A nanobody against a Bacillaceae group-specific protein

A tyrosine, with an aromatic face to lean on and a hydroxyl to hydrogen-bond, sits at one side of a mostly helical site on this target, a group-specific protein from Bacillaceae (possibly a single domain of it). The structures and binding changes described here are all computed, not measured.

Target: MPNDPRYNQQYPNDTQHTQQAQHPNLRQQQYIPQEPTPQQVQHAVGTNYLYLKDPVLQIVRPWVQYGIQETQHNPIPHAMTELAAIMFLIGKGYDQQLAHYIVESWEKNGQF

Starting nanobody: EVQLVESGGGLVQAGGSLRLSCVASGITLSNDDLAWYRQPPGNERDWVAMILGVITSYADSVKGRFTVSRDNAKNTLYLQMNSLEPEDTATYYCWDPTNDIWGQGTLVTVSS

Folding the sequences together gives this model.
């Protein structure tokens, strides 16, 4: 496997979600695991992270409203991608306005 | 001795300002989450403000009036409180969730 030129040259396949389904061994966005059971959730986290709920949602909810409004003019996948990208940049520490401008700058004719 | 010590509380008239400090000794304040909570007389302890890594979040009741910040060189967490209202009267606590350490509290009384 490591020395197989197809695996090295299959770098596009490892990153090509458009070639989806033909490569089940590719990450299926491979880092999105199966839906956890309630028992798995309770065992892994218990109540240790409940204190994050309100502070996190105070940041997130206005942006969700922005995303919902975007669906009036854009397909849902685009609006969700835009929202997720903005949230990702904010999580990295970008100012909210800058994060918004960055993601807007990626669009060409209203598309990514 | 590992402790968080709040200071800066006191009596202030409505419309006034105070700056609370929370100094850590015997431990370095967490680089991740740091929070301010308050307990109004006769009530439960409520979340006020949080540093979430590199972003800040505020409860609706204080948003726009309070600012949380930190000074790593002084190992100190701050809460700047402006436009104080009588409803802000409470004992204010700082909390470091990662180290699971609370301060002892500083009383803020806002008079009409």
């Amino acid at each position: 496997m490591p020395n197989d030129p197809r695996y090295n040259q299959q770098y596009p396949n490892d990153t090509q979600h458009t070639q989806q389904a033909q490569h089940p061994n590719l990450r299926q966005q491979q880092y999105i695991p199966q839906e956890p059971t309630p028992q798995q959730v309770q065992h892994a986290v218990g109540t240790n992270y409940l204190y994050l709920k309100d502070p996190v949602l105070q940041i997130v909810r206005p942006w969700v409203q922005y995303g919902i409004q975007e669906t009036q003019h854009n397909p849902i996948p685009h609006a969700m991608t835009e929202l997720a990208a903005i949230m990702f940049l904010i999580g990295k520490g970008y100012d909210q306005q800058l994060a918004h401008y960055i993601v807007e700058s990626w669009e060409k004719n209203g598309q990514f | 001795e590992v402790q968080l010590v709040e200071s800066g509380g006191g009596l202030v008239q409505a419309g006034g300002s105070l700056r609370l400090s929370c100094v850590a000794s015997g431990i370095t304040l967490s680089n991740d989450d740091l929070a301010w909570y308050r307990q109004p007389p006769g009530n439960e302890r409520d979340w006020v403000a949080m540093i979430l890594g590199v972003i800040t979040s505020y409860a609706d009741s204080v948003k726009g009036r309070f600012t949380v910040s930190r000074d790593n060189a002084k190992n100190t967490l701050y809460l700047q409180m402006n436009s104080l209202e009588p409803e802000d009267t409470a004992t204010y606590y700082c909390w470091d969730p990662t180290n699971d350490i609370w301060g002892q509290g500083t009383l803020v009384t806002v008079s009409s």

Numbering runs sequentially along each chain, not by an antibody scheme. Mutations are always in the binder, and each mutant is made from and compared with the reference, the best design so far.

In the starting model, target Tyr51 hydrogen-bonds to binder Asp33 in CDR1 and rests against Met50 in CDR2 and Trp95 and Pro97 in CDR3. CDR2 also covers target Pro55, Val56, Ile59, Ile90 and Gly93. From the binder's framework, Trp47 lies on target Asp54, Pro55 and Gln58, while Asp60 and Lys63 hydrogen-bond to that glutamine.

Mutant 1. Introducing p.Asp33Leu + p.Thr56Asn + p.Ser57Leu sharply lowers predicted affinity, leaving no reliable pose. Binder Thr56 only grazes target Ile59, but Asp33 bonds to target Tyr51 and Ser57 to the backbone of target Pro55. Leucine side chains can make neither hydrogen bond, which may account for the loss.

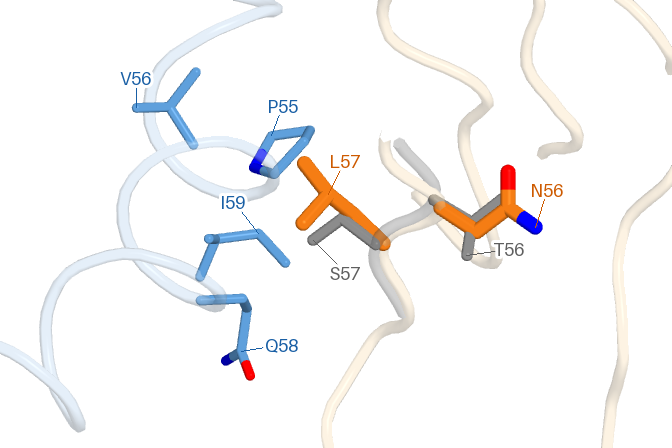
p.Ser57Leu and p.Thr56Asn overlaid on the reference pose near target Pro55 and Ile59, with old side chains gray, new ones orange and target residues blue. Only one of the repeated predictions is pictured each time, with dashes for its possible hydrogen bonds; only those that persist from model to model count as bonds in the text.

Mutant 2. Our model suggests that p.Gly53Asp + p.Ser57Ala + p.Pro97Ile severely hinders recognition, and the binder cannot be placed with confidence. Alanine removes the hydroxyl facing target Pro55, and isoleucine replaces the compact ring against target Tyr51. Binder Gly53 has no stable contact, though its flexibility might matter to CDR2.

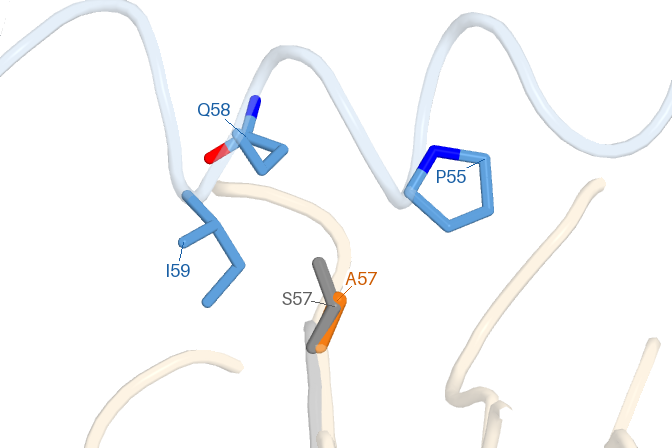
p.Ser57Ala overlaid on the reference pose beside target Pro55, Gln58 and Ile59.

Mutant 3. On this prediction, p.Leu52Pro + p.Val54Tyr + p.Ser57Glu would make binding far weaker. In the reference, binder Leu52 covers target Pro55 and Val56, and Val54 meets target Gly93. No dependable pose remains; proline may distort CDR2, and glutamate would bring charge against nonpolar target Pro55 and Ile59.

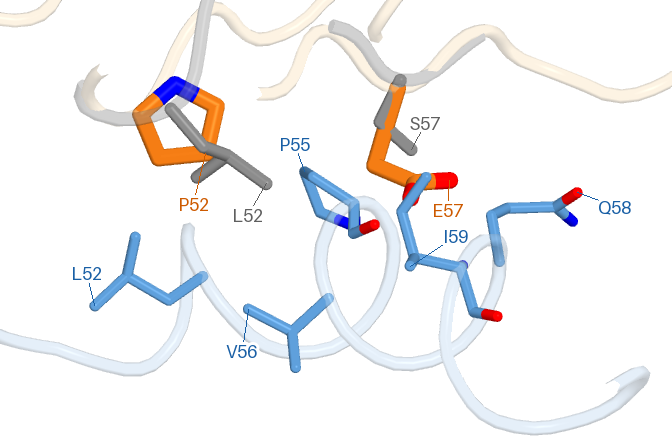
p.Leu52Pro and p.Ser57Glu overlaid on the reference pose near target Pro55, Val56 and Ile59.

Mutant 4. With p.Leu52Asn + p.Ser57Asn + p.Pro97Leu, the binder is predicted to hold the target much less firmly, without a settled pose. Both asparagines put polar amides where the target offers Pro55, Val56 and Ile59, a likely mismatch. The proline against target Tyr51 is also gone.

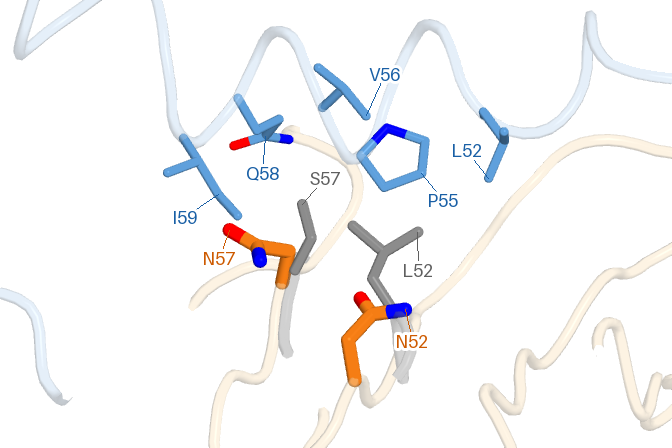
p.Ser57Asn and p.Leu52Asn with target Pro55, Val56 and Ile59.

Mutant 5. In the model, p.Asp33Ser + p.Leu52Val + p.Tyr58Phe appears to impair binding badly, and placement becomes uncertain. Valine stays nonpolar near target Pro55 and Val56, and binder Tyr58 only brushes target Gln58 to begin with. The likelier culprit is serine, perhaps too short to replace the aspartate's bond to target Tyr51.

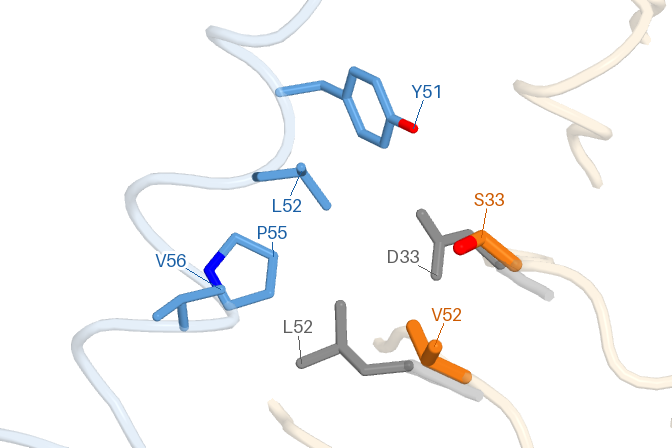
p.Leu52Val and p.Asp33Ser overlaid on the reference pose near target Tyr51, Pro55 and Val56.

Mutant 6. Introducing p.Leu52Lys + p.Ser57Trp + p.Tyr58Asp greatly decreases predicted affinity and yields no trustworthy complex. Lysine brings charge to the leucine's place on target Pro55 and Val56, while tryptophan may be too bulky for the serine's place by target Ile59. Aspartate replaces a ring that scarcely reaches target Gln58.

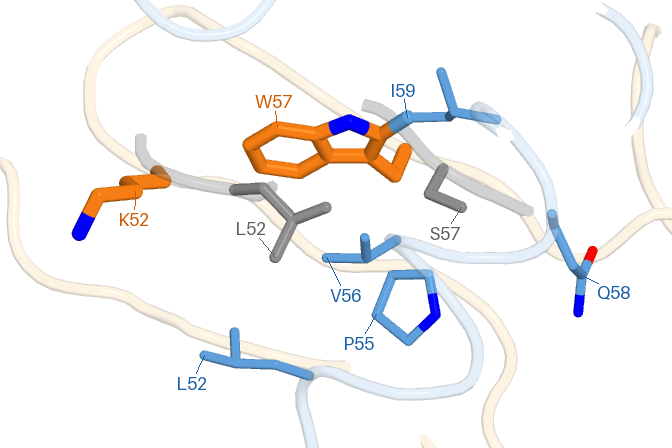
p.Ser57Trp and p.Leu52Lys with target Pro55, Val56 and Ile59.

Mutant 7. Our model suggests that p.Leu52Gly + p.Ile55Leu + p.Ser57Asp strongly hinders recognition, with no credible pose. Glycine strips the side chain from target Pro55 and Val56, and aspartate adds charge next door, both plausible costs on a nonpolar surface. Leucine more mildly reshapes the contact with target Ile90.

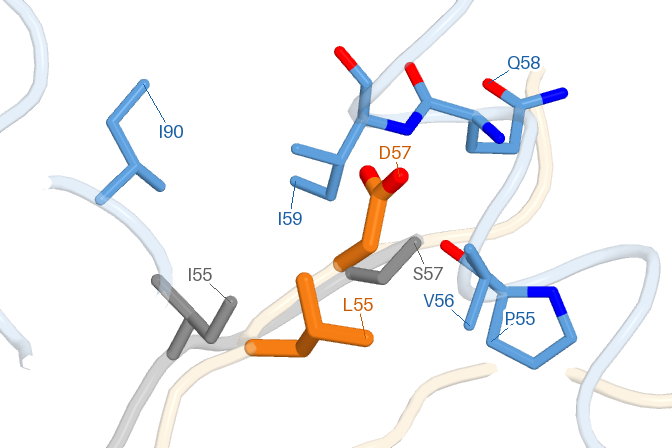
p.Ser57Asp and p.Ile55Leu overlaid on the reference pose near target Pro55, Ile59 and Ile90.

Mutant 8. On this prediction, p.Leu52Val + p.Ser57Ile + p.Ala59Val would make binding stronger. Binder Ile57 gives up the serine's hydrogen bond but still lies on target Pro55 and Ile59, probably a good match for its branched hydrocarbon. Binder Val52 trades target Pro55 and Val56 for target Leu52, and Val59 newly grazes target Gln58.

Elsewhere, binder Asp33 now also presses against target Tyr51, Val54 moves from target Gly93 to Lys92, and the backbone of binder Tyr58 bonds to target Gln58. The gain may lie in this overall reseating. All three mutations carry forward as the new reference.

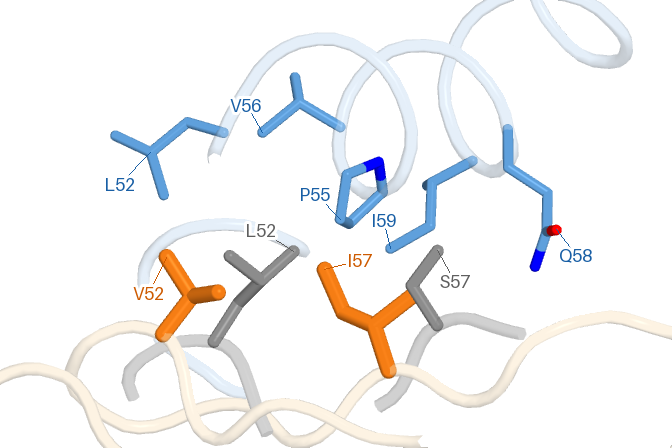
p.Ser57Ile and p.Leu52Val with target Leu52, Pro55 and Ile59.

Mutant 9. With p.Asp33Asn + p.Val54Ile + p.Pro97Trp, the modelled binder holds the target far less firmly and has no clear pose. Two of its contacts with target Tyr51 change together: the aspartate loses its charge, and the proline becomes a large indole that may crowd the tyrosine. Isoleucine modestly enlarges the residue on target Lys92.

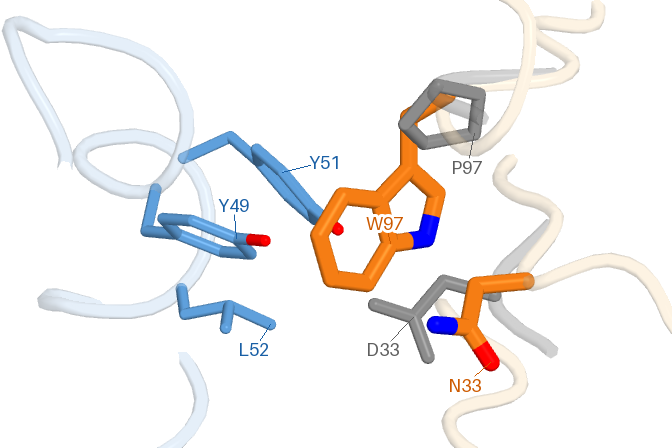
p.Asp33Asn and p.Pro97Trp overlaid on the reference pose near target Tyr49, Tyr51 and Leu52.

Mutant 10. In the model, p.Ile55Val + p.Tyr58Glu + p.Val59Asn appears to improve binding. Binder Ile55 only skims target Ile59, Ile90, Gly91 and Gly93, whereas the shorter valine settles onto Gly91, perhaps because glycine allows a close approach. Binder Glu58 keeps the backbone bond to target Gln58, and Asn59 remains marginal there. The share of each is unknown, and all three enter the reference.

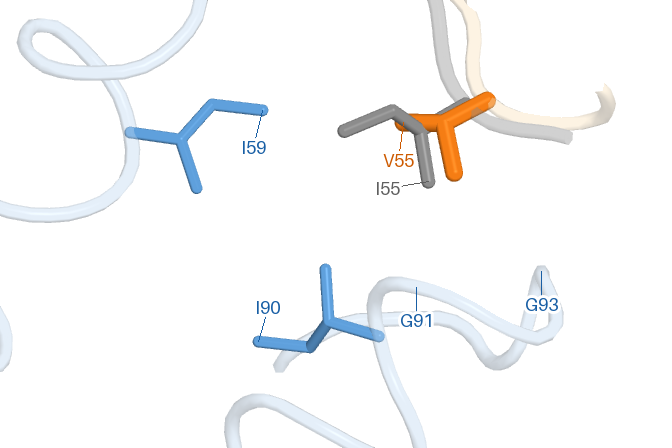
p.Ile55Val, with the old binder overlaid on the new pose, near target Ile90, Gly91 and Gly93.

Mutant 11. Introducing p.Val55Leu + p.Glu58Tyr + p.Asn59Ala decreases predicted affinity. Binder Leu55 rests on target Ile90 instead of Gly91, while the backbone bond and the faint contact with target Gln58 both persist. This fits a preference for valine at binder position 55, though the other mutations could contribute. The reference stands.

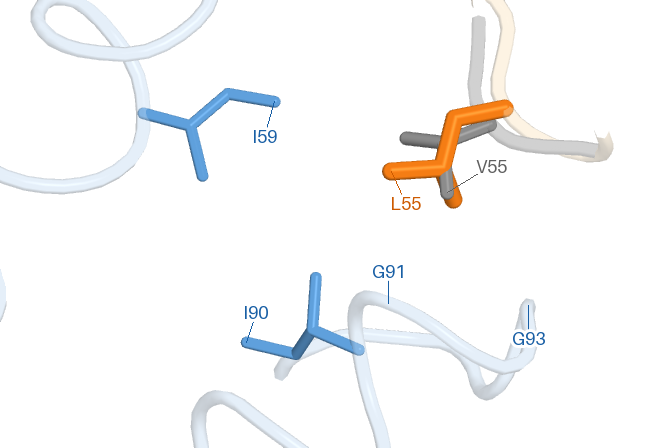
p.Val55Leu with target Ile90, Gly91 and Gly93.

Mutant 12. Our model suggests that p.Met50Thr + p.Glu58Tyr + p.Pro97Glu drastically hinders recognition, leaving the pose unresolved. Binder Met50 spans target Tyr51 and Pro55, a reach threonine probably lacks, and glutamate puts charge in the proline's place on the tyrosine. Tyr58 has already proved compatible with the modelled backbone bond to target Gln58.

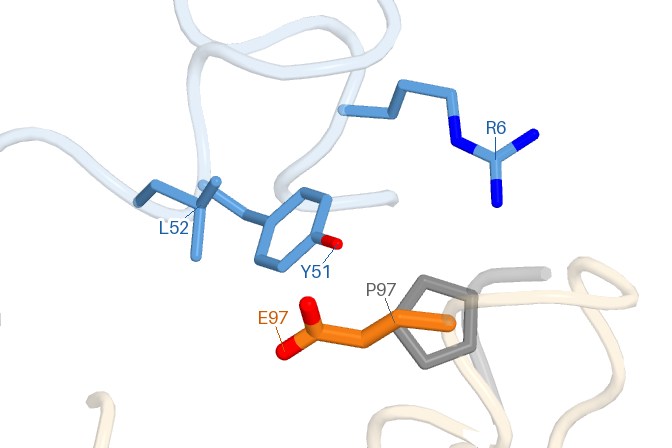
p.Pro97Glu overlaid on the reference pose near target Arg6, Tyr51 and Leu52.

Mutant 13. On this prediction, p.Pro97Ser + p.Thr98Val + p.Asp100Val would make binding essentially no different. Binder Ser97 leans on target Tyr51 as proline does, suggesting that the ring is dispensable. Binder positions 98 and 100 make no lasting contact before or after. The mutations are not kept.

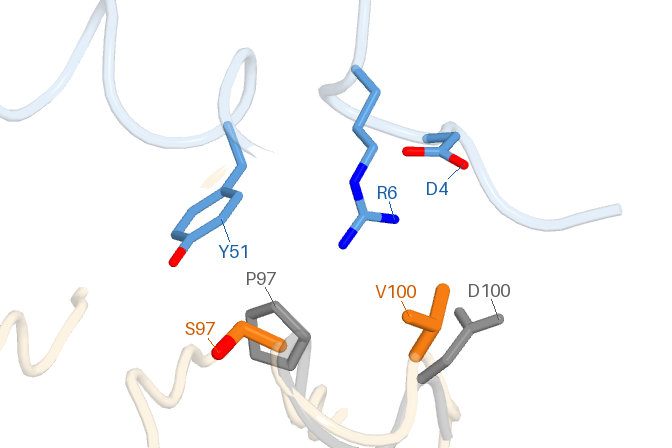
p.Pro97Ser and p.Asp100Val with target Asp4, Arg6 and Tyr51.

Mutant 14. With p.Met50Thr + p.Pro97Glu + p.Asp100Gln, the binder is expected to hold the target much less firmly, and no convincing pose emerges. Binder Asp100 has no regular partner, so suspicion falls on the pair shared with mutant 12. Both alter packing on target Tyr51, and their effects cannot be separated.

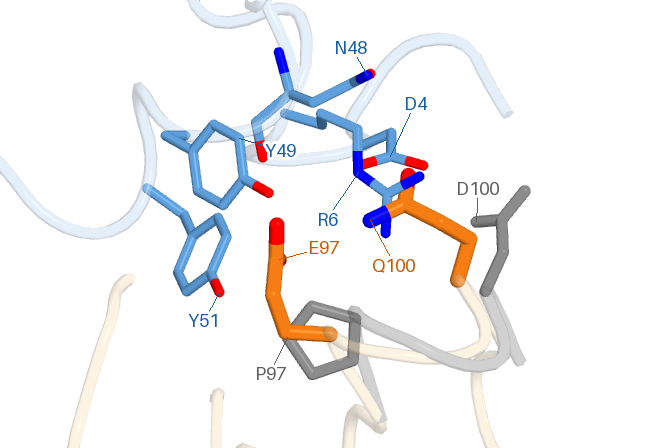
p.Pro97Glu and p.Asp100Gln overlaid on the reference pose near target Arg6, Tyr49 and Tyr51.

Mutant 15. In the model, p.Val54Ile + p.Val55Ile + p.Ile57Leu appears to impair binding. Binder Ile54 stays on target Lys92, and Leu57 on target Pro55 and Ile59. However, binder Ile55 exchanges the valine's seat on target Gly91 for glancing contacts, and Trp47 loses target Asp54. Even these conservative changes seem to loosen the fit.

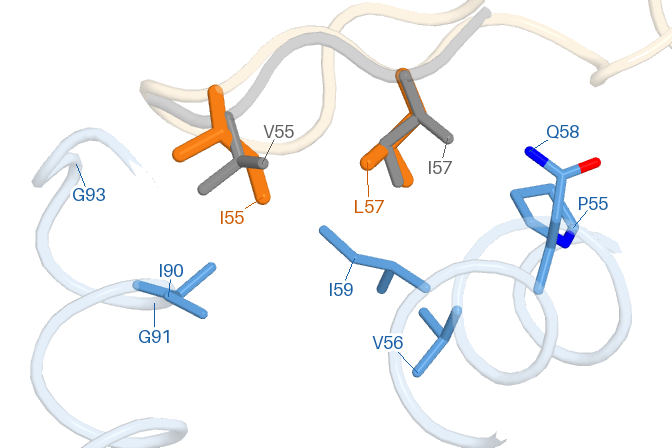
p.Ile57Leu and p.Val55Ile with target Pro55, Ile59 and Gly91.

Mutant 16. Introducing p.Val52Met + p.Trp95Asp + p.Pro97Arg steeply reduces predicted affinity. Binder Met52 keeps target Leu52 and adds Pro55 and Val56, binder Ile57 gains target Gln58, and Arg97 still lies against target Tyr51. Asp95, though, loses the tryptophan's contact with that tyrosine. The missing aromatic packing probably outweighs the additions.

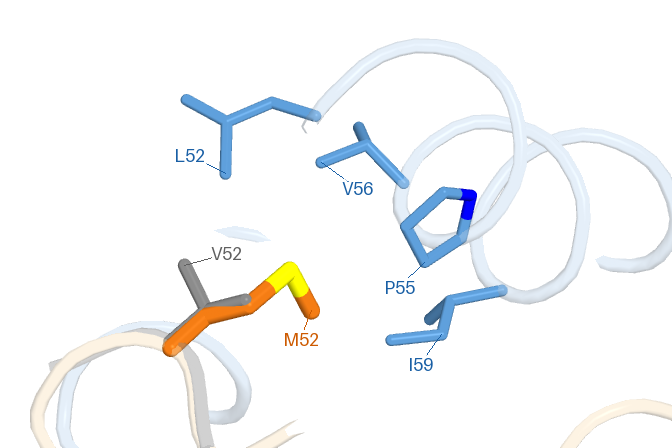
p.Val52Met with target Leu52, Pro55 and Val56.

Mutant 17. Our model suggests that p.Met50Thr + p.Ile57Ala + p.Asn59Ala greatly hinders recognition, with no secure placement. Binder Asn59 hardly reaches target Gln58, but Met50 and Ile57 together cover target Tyr51, Pro55 and Ile59. Shortening both likely leaves the middle of the site underfilled.

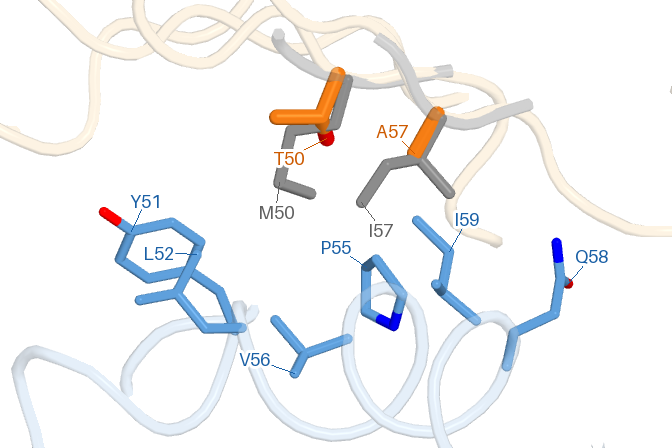
p.Ile57Ala and p.Met50Thr overlaid on the reference pose near target Tyr51, Pro55 and Ile59.

Mutant 18. On this prediction, p.Val52Arg + p.Glu58Leu + p.Pro97Thr would make binding much weaker, and the pose is lost. Arginine replaces a small hydrocarbon on target Leu52 with a long, charged chain, the most evident mismatch. Leucine could in principle keep the backbone bond to target Gln58, and threonine resembles the serine tolerated beside target Tyr51.

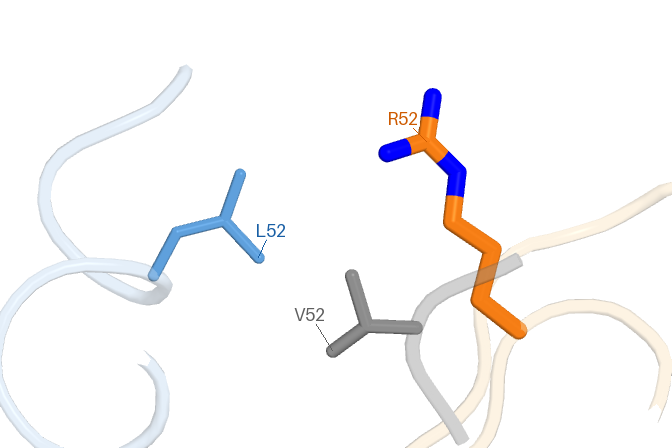
p.Val52Arg overlaid on the reference pose beside target Leu52.

Mutant 19. With p.Asp33Tyr + p.Glu58Arg + p.Thr98Ser, the modelled binder holds the target far less firmly and finds no definite pose. A bulky ring replaces the aspartate that both bonds to and presses on target Tyr51, the likeliest cause. Arginine also reverses the charge near target Gln58, while binder Thr98 has no persistent contact to lose.

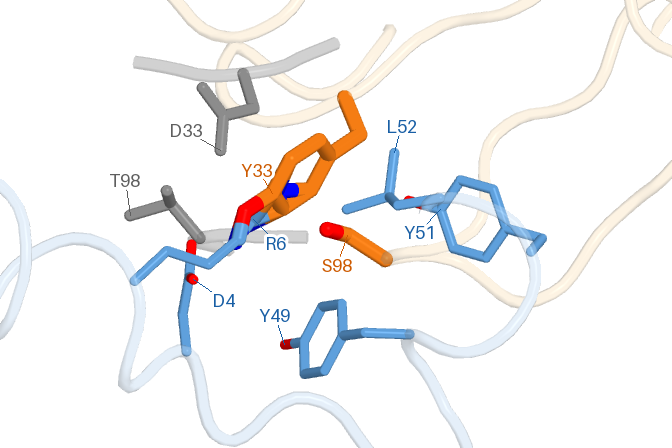
p.Asp33Tyr and p.Thr98Ser overlaid on the reference pose near target Arg6, Tyr49 and Tyr51.

The best design overall is mutant 10, which differs from the start by p.Leu52Val + p.Ile55Val + p.Ser57Ile + p.Tyr58Glu + p.Ala59Asn, all in CDR2. It is predicted to bind better than the starting nanobody, with moderate confidence in the interface.

Final nanobody: EVQLVESGGGLVQAGGSLRLSCVASGITLSNDDLAWYRQPPGNERDWVAMIVGVVTIENDSVKGRFTVSRDNAKNTLYLQMNSLEPEDTATYYCWDPTNDIWGQGTLVTVSS

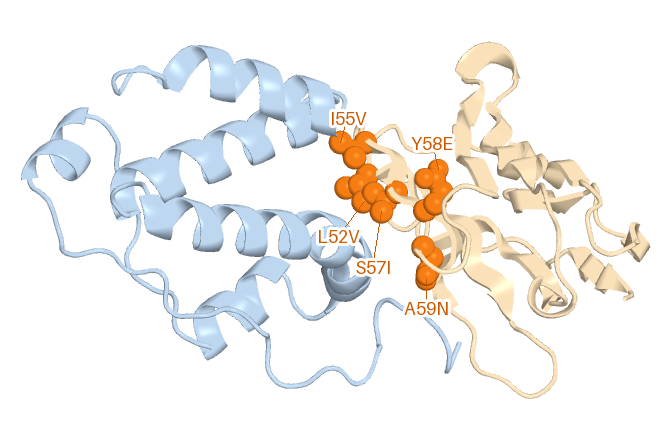
The final complex, with the target pale blue, the binder pale orange and side chains that differ from the start as orange spheres.

The predictions favor a binder that surrounds target Tyr51 with a hydrogen-bonding Asp33, a long nonpolar Met50, an aromatic Trp95 and a small proline or serine at position 97. Every mutant replacing Asp33, Met50 or Trp95 fares far worse, although always alongside other mutations.

Along the rest of the site, they favor compact, branched hydrophobic side chains: binder Ile57 on target Pro55 and Ile59, Val52 on target Leu52, Val54 on target Lys92 and Val55 on target Gly91. Target Gln58 takes hydrogen bonds from binder Asp60 and the backbone of Glu58, with Trp47 lying across it and target Asp54 and Pro55.

The changes to avoid, on these predictions, are charge or drastic changes of size at binder positions 52 and 57, anything longer than valine at 55, and the loss of packing or hydrogen bonding around target Tyr51.